Designing a minibinder against YdaF

Our target is YdaF, a putative ribosomal N-acetyltransferase from Pseudomonadota. The site we're looking at spans a helix, neighbouring strands and nearby loops, and it mixes nonpolar and charged side chains.

Here is the target sequence: MPAPPLSTVRLELHPATAEDAAAVLAWQRANRTHLQAWEPLRADAFYTLEAQRARLQAQADATASGAALHWLIVCKQRDVLIGECALTNLVRGLFQACHLGFALAASAQGQGLMAEALGSVIEHAFAELDLHRIMANYRPENLRSAQLLRRLGFEREGFARAYLKINGQWADHVLTSLLNPAHAS

And here is our starting binder, 69 residues long: LEGLPAEETLRRAQELLDEIQAQFKDPEDRELVRELFDMVHESLRKHPDSERAKQKLLRFLEKIEEAAQ

Predicted complex (target, then binder):
């Protein structure tokens, strides 16, 4: 089952599906340089309709299995795709947690849009999915992500050496988490 | 910073951070930048490795300075 649609004052978050491949491709191409600093190295084949359709189908499959939820973020006023976000590595039971991932177009930065979007995602994760904790990590030099997560109430838990290979180099990451305030200790 | 001994590299990085940090108007941003620097700096101190470790510190400072502008 796909991720449930979410709506905020300025944004629609709707499930990412293979039918969105063309819009996602255009967005990926337009933001390639901006995102490359923070994401794994992408081959030219990534920037094709076939590759985006396959990636979106894989996201839909992960969602159907209960392992993830994936959204595309659309600005209501301009009716344009401005980013994406996801809950991944979603594990129920004794773990009852997930990771939060997000990416925003450079042109949409500085307007509080991602905080607005992630606020609705966090509320869904805690209130509807009853998750206990959400983890998010970022490269230490990614000040925008650090500021965003601090604003959302995430707390630093650690520093992971050589956590992910980003743009050809193993990159350290700051580890953060946010706990569900409705859960007793 | 490139080519310097590890101890001098860490000292010079602290001086550069102090200059860059002053460019942020919001005290909470200055504190956040300091906290992030401390984590990178401590990691290098614990694993005082090679030119790769120095490059991590230089990249950090470069990106934070860009964000200040």

The binder meets this site mainly through its second and third helices. From helix 2, L32 lies against the target's L143, A146 and Q147, L36 against Y138, M39 against R156, F159 and V174, and V40 against P140. From helix 3, F60 rests on the target's P140 and E141, and K56 pairs with its D172.

Every structure and outcome you'll see is computed, not measured in an assay. We compare each mutant with the best design so far, which I'll call the reference, beginning with the starting binder.

1. We begin with F60→H, which is predicted to be a much weaker binder than the reference. In helix 3, the binder's phenylalanine covers the target's P140 and E141. With histidine there, the complex has no reliable modelled arrangement, so we have no new contacts to read. A smaller, more polar ring is plausibly a poorer partner for proline's nonpolar face. We keep F60.

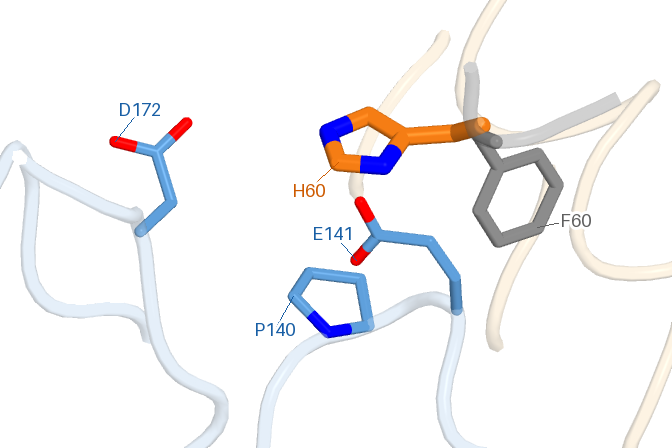
F60→H near the target's P140, E141 and D172, with the old side chain in gray, the new one in orange and target residues in blue. Each close-up shows one of several predicted models, with close polar atoms joined by dashes; the text follows the consensus of the predictions, so the two can differ.

2. For F60→A, we'd expect binding to be far weaker than the reference's. Again the binder can't be placed with confidence. Alanine is nonpolar, but its methyl group has little of the reach that lets phenylalanine cover the target's P140 and E141. So size probably matters as well as polarity, and the reference stands.

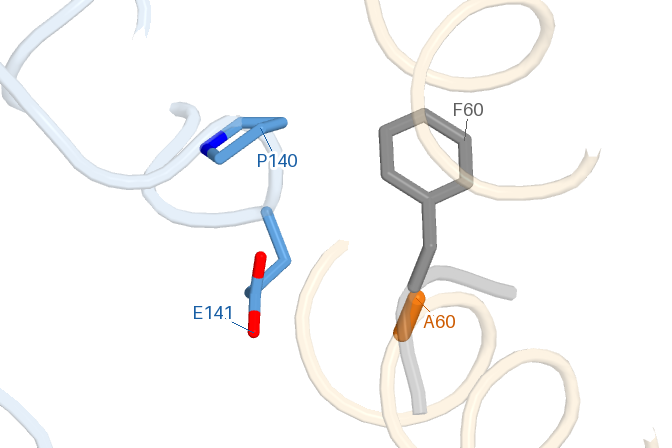
F60→A beside the target's P140 and E141.

3. Introducing M39→F should leave binding essentially intact. In helix 2, methionine touches the target's R156, F159 and V174; phenylalanine keeps F159 and V174 and trades R156 for G158. The binder's L32 now reaches R156, and its E35 forms a salt bridge there, while its A67 leaves the target's L143. This stretch of strand seems to accept either large nonpolar side chain. With no clear gain, M39 stays.

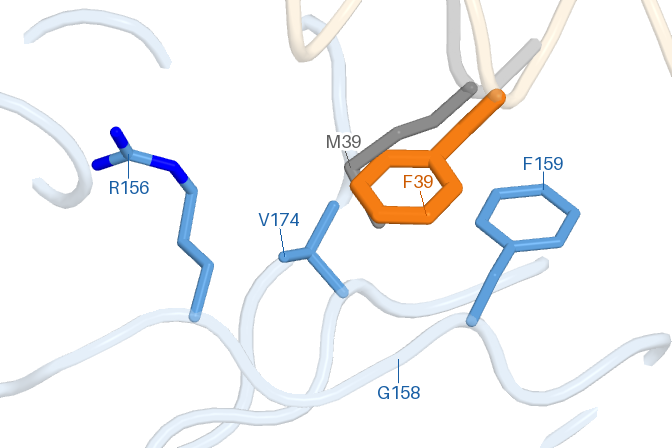
M39→F with the target's R156, G158, F159 and V174.

4. Under V40→L, the predicted interaction is strongly disfavoured. The binder's valine, in helix 2, sits against the target's P140, and the leucine mutant gives no dependable pose. We've added just one carbon, but we've also moved the branch point outward. The likely reading is that there is little spare room here, so we retain valine.

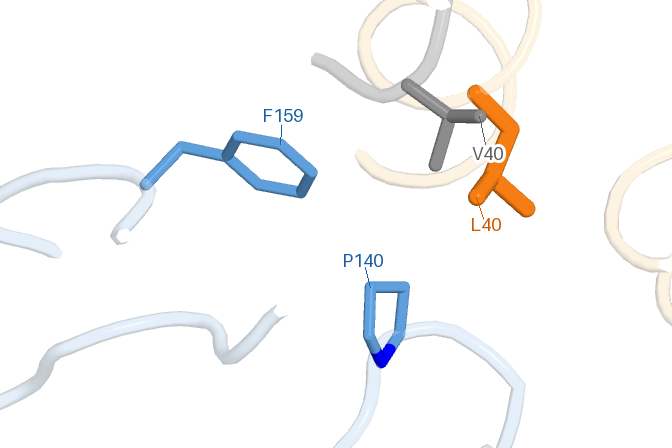
V40→L next to the target's P140 and F159.

5. With L32→W, computed binding comes out far weaker than for the reference. Leucine, in the binder's helix 2, fits against L143, A146 and Q147 on the target's helix. With tryptophan, how the two proteins meet becomes uncertain. Its rigid double ring may be too bulky to lie between the helices, and we leave this replacement behind.

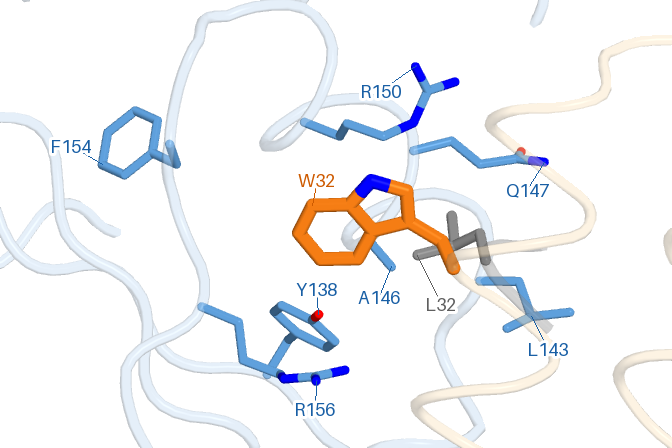
L32→W among the target's Y138, L143, A146, Q147, R150, F154 and R156.

6. As a variant of the reference, F60→Y is a weaker predicted binder, though the loss is smaller than with histidine or alanine. Tyrosine rests on the target's P140 and E141 just as phenylalanine does, so the contacts don't explain the drop. Perhaps the shared ring preserves the fit while the added hydroxyl is awkward to bury. Phenylalanine remains.

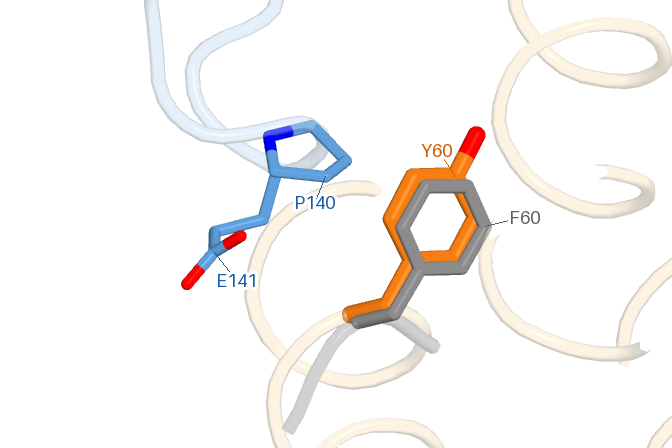
F60→Y against the target's P140 and E141.

7. For R59→L, we'd expect binding on par with the reference's. This arginine in the binder's helix 3 sits near the target's R139, positive beside positive. Leucine removes that pairing and leans on the target's E141, while the binder's E35 packs against the target's R156 and bridges to it. That sounds helpful, but the repulsion apparently costs little, and we keep R59.

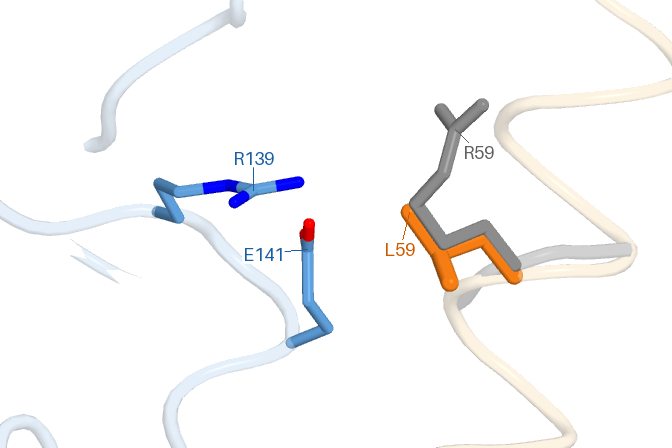
R59→L near the target's R139 and E141.

8. Introducing L32→F is predicted to lower binding. Phenylalanine keeps leucine's contacts with the target's L143, A146 and Q147 and also reaches R150. Notice that touching more of the target hasn't helped. Together with the larger loss for tryptophan, this suggests that the target's helix suits leucine's shape better than a bulky aromatic ring. L32 stays.

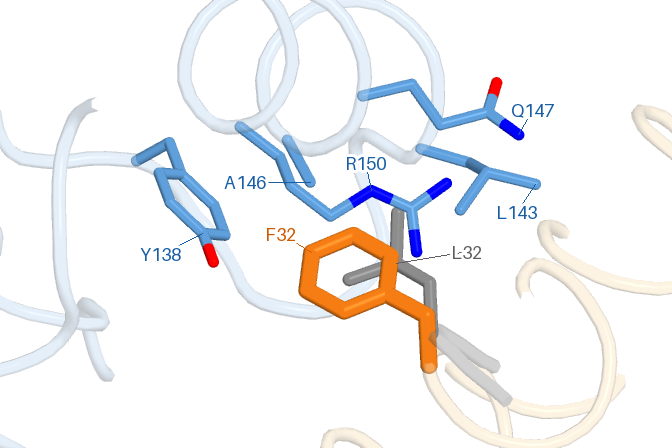
L32→F with the target's Y138, L143, A146, Q147 and R150.

9. Under M39→Q, the modelled interaction is disfavoured. Glutamine is about as long as methionine, but it holds only the target's F159 and lets go of R156 and V174. A salt bridge appears between the binder's E35 and the target's R156, without making up the difference. Since phenylalanine is tolerated here, the polar amide is the likely problem, and we keep methionine.

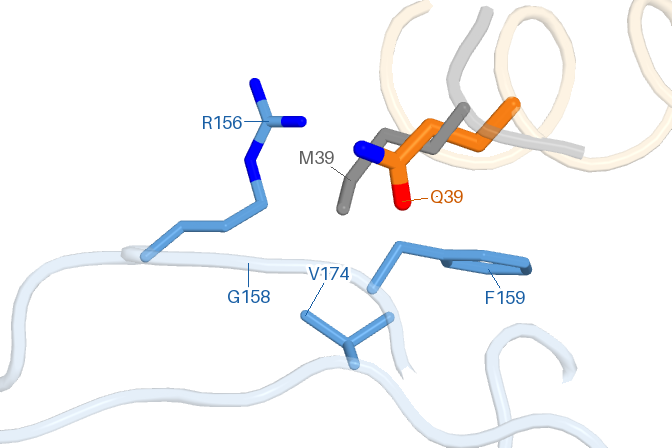
M39→Q beside the target's R156, G158, F159 and V174.

10. With R59→E, predicted binding comes out about equal to the reference's. Reversing the charge turns the like-charge pairing with the target's R139 into a salt bridge, but puts the glutamate near the target's negative E141. The binder's E35 also pairs with the target's R156 again. Positive, neutral and negative side chains all fare alike at 59, perhaps because it faces both charges. The reference is unchanged.

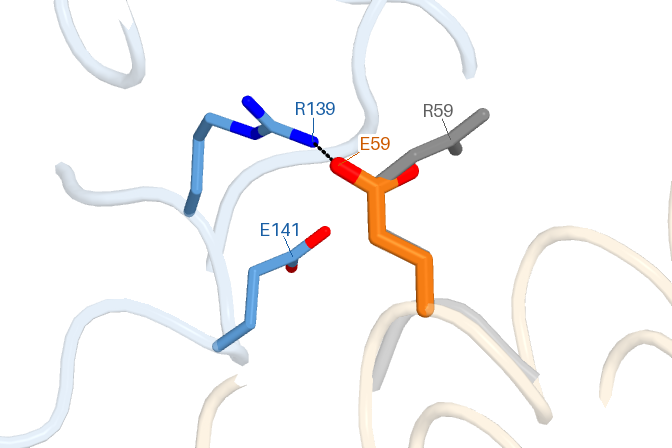
R59→E with the target's R139 and E141.

11. I64→K is predicted to be a far weaker binder than the reference. This helix 3 isoleucine only grazes the target's E141 and L143, yet with lysine the binder finds no trustworthy placement. So slight a contact hardly explains that. Isoleucine may support the binder's own core, or a charge may be unwelcome beside L143. We hold on to I64.

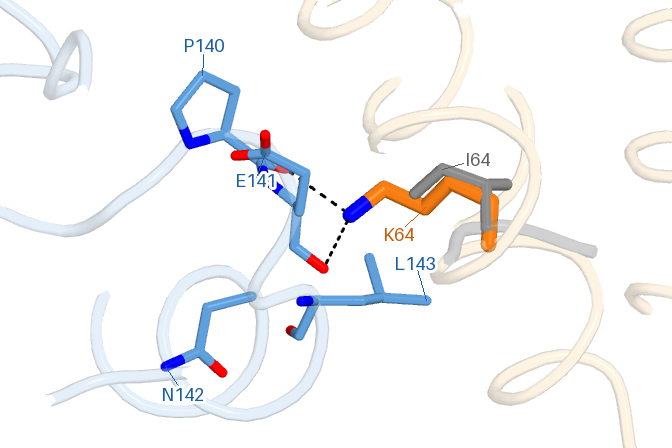
I64→K near the target's P140, E141, N142 and L143.

12. For F60→N, we'd expect much weaker binding than the reference's. Asparagine is small and polar, with no ring to lay over the target's P140 and E141, and the modelled complex is again too uncertain to interpret. That fits our inference that this position needs a broad nonpolar surface. We stay with phenylalanine.

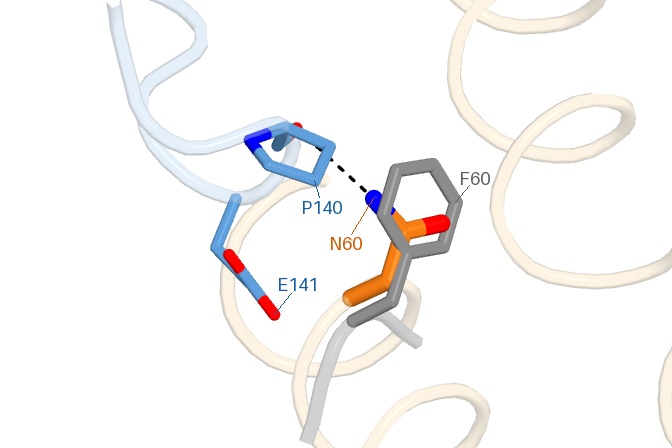
F60→N beside the target's P140 and E141.

13. Introducing S50→E is predicted to raise binding. Position 50 is in the binder's loop between helices 2 and 3, and neither serine nor glutamate makes a lasting target contact here. Elsewhere, the binder's E35 bridges to the target's R156, and its R59 packs against the target's R139. But we've seen that bridge in mutants that don't improve, so the contacts leave the gain unexplained. Extra negative charge may suit this arginine-rich site. S50→E becomes the reference, and we build on it.

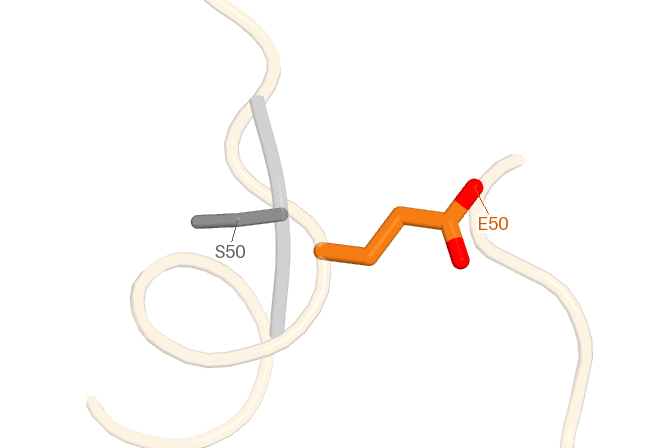
S50→E, with no target residue close enough to be drawn.

14. Under K56→E, the predicted interaction is heavily disfavoured. The helix 3 lysine forms a salt bridge with the target's D172; glutamate carries the same charge as D172 and keeps no stable contact. The binder's E35 switches its bridge from the target's R156 to R150, which the binder's L32 now touches too. The binder's D29 loses its bridge to R150, and its H47 loses a hydrogen bond to the target's R161. The lysine probably helps hold the whole interface in register, so we keep it.

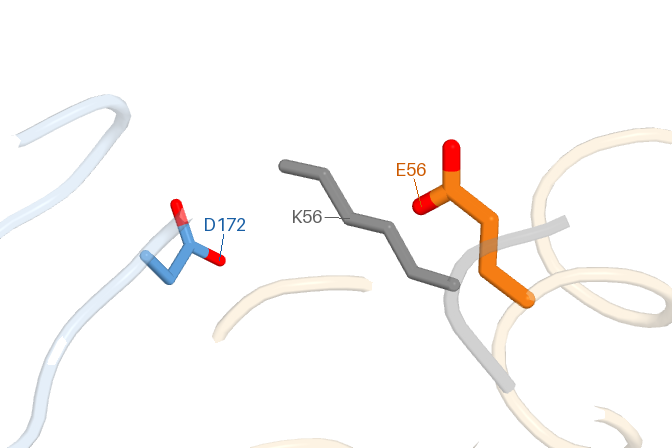
K56→E near the target's D172.

15. With F60→H, this time on the reference carrying E50, computed binding again comes out far weaker. Phenylalanine's packing on the target's P140 and E141 gives way to a complex with no convincing pose. The loop replacement doesn't appear to compensate for a smaller, polar ring here, and F60 remains.

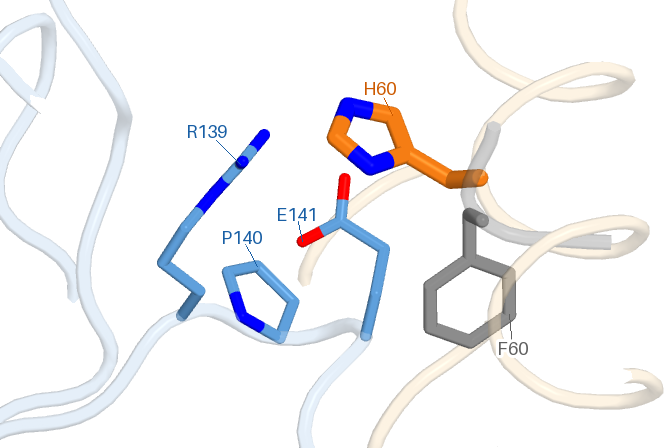
F60→H with the target's R139, P140 and E141.

16. As a variant of the reference, R52→K is a much weaker predicted binder. This loop arginine just brushes the target's Q169, and lysine makes no persistent contact. The charge is the same, yet the binder's H47 loses its packing and hydrogen bond with the target's R161, and its K56 loses the bridge to D172. Arginine's richer hydrogen bonding may shape the loop and position those neighbours. We retain R52.

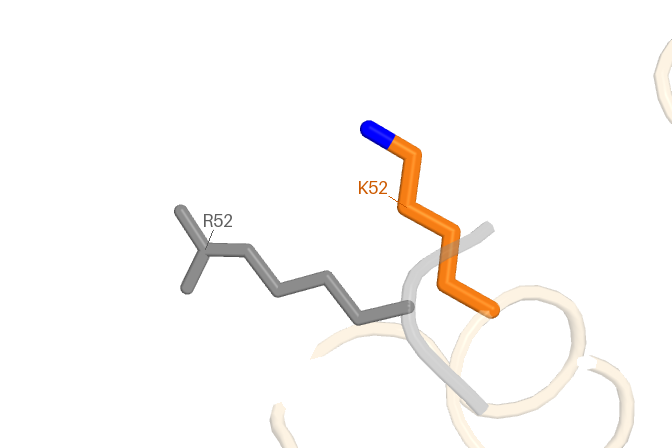
R52→K, with the old binder laid onto the new pose and no target residue close enough to be drawn.

17. For V40→W, we'd expect binding to fall far below the reference's. Valine in this reference touches the target's P140 and F159. Tryptophan keeps both and adds E141, while the binder's H47 loses its hydrogen bond to the target's R161. As with leucine, the extra bulk probably disturbs a close fit, so valine stays.

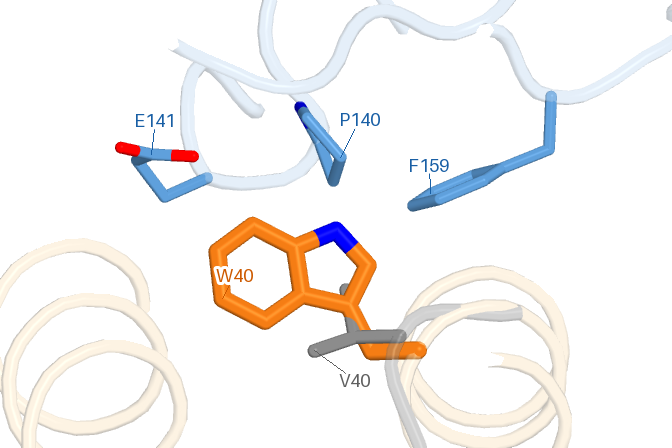
V40→W against the target's P140, E141 and F159.

18. Introducing L44→F should strengthen binding, according to the prediction. Neither side chain at this helix 2 position makes sustained contact with the target. The binder's E35 gains packing on the target's R156 while its M39 loses it, and hydrogen bonds disappear from the binder's H47 to the target's R161 and from its R59 to the backbone of the target's A37. Those shifts don't explain the gain; the ring may improve the binder's internal packing. We carry this replacement forward.

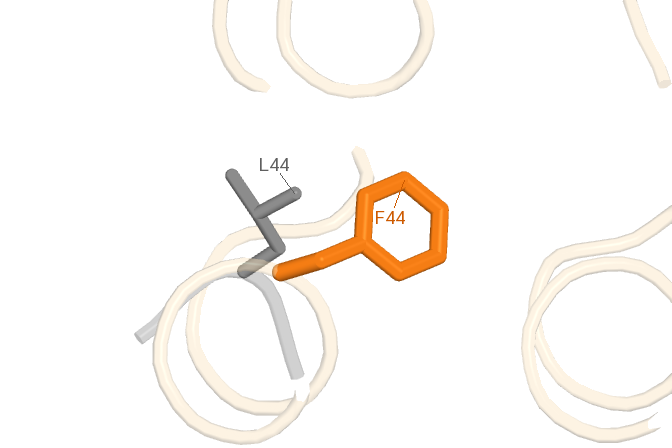
L44→F, with no target residue close enough to be drawn.

Our best design overall therefore combines S50→E and L44→F. It is predicted to bind far better than the starting binder, and its modelled interface is a confident one.

Here is its sequence: LEGLPAEETLRRAQELLDEIQAQFKDPEDRELVRELFDMVHESFRKHPDEERAKQKLLRFLEKIEEAAQ

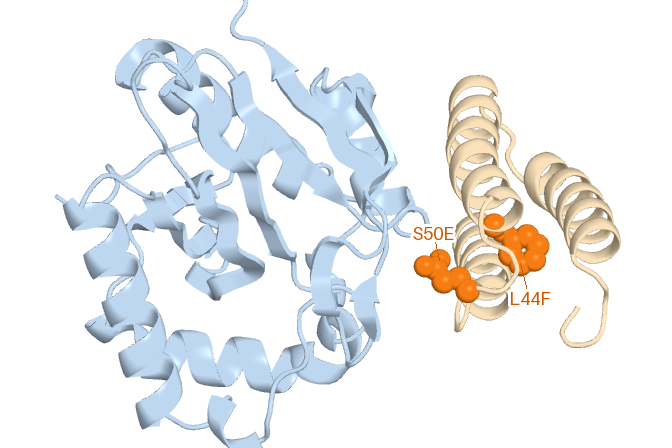
The whole final complex, with the target in pale blue, the binder in pale orange and the side chains that differ from the start as orange spheres.

So what does YdaF want from a binder? The predictions favour a nonpolar centre with closely matched shapes: phenylalanine at binder position 60 over the target's P140 and E141, a compact valine at 40 against P140, and leucine at 32 along L143, A146 and Q147. Position 39 needs a large nonpolar side chain, methionine or phenylalanine, against the target's F159 and V174. Position 64, beside the target's L143, does best left as isoleucine.

Around that centre, the predictions favour lysine at binder position 56 to pair with the target's D172, and arginine at 52 near its Q169. In the final model, the binder's D29, E35 and E50 form salt bridges with the target's R150, R156 and R161 respectively, although the E50 bridge isn't steady when that replacement first appears. Glutamate at 50 and phenylalanine at 44 are each favoured, possibly through indirect effects, while position 59 tolerates either charge or none.

What the predictions tell us to avoid is extra bulk at 32 or 40, a smaller or more polar side chain at 60, a polar amide at 39, reversed charge at 56, and lysine at 52 or 64.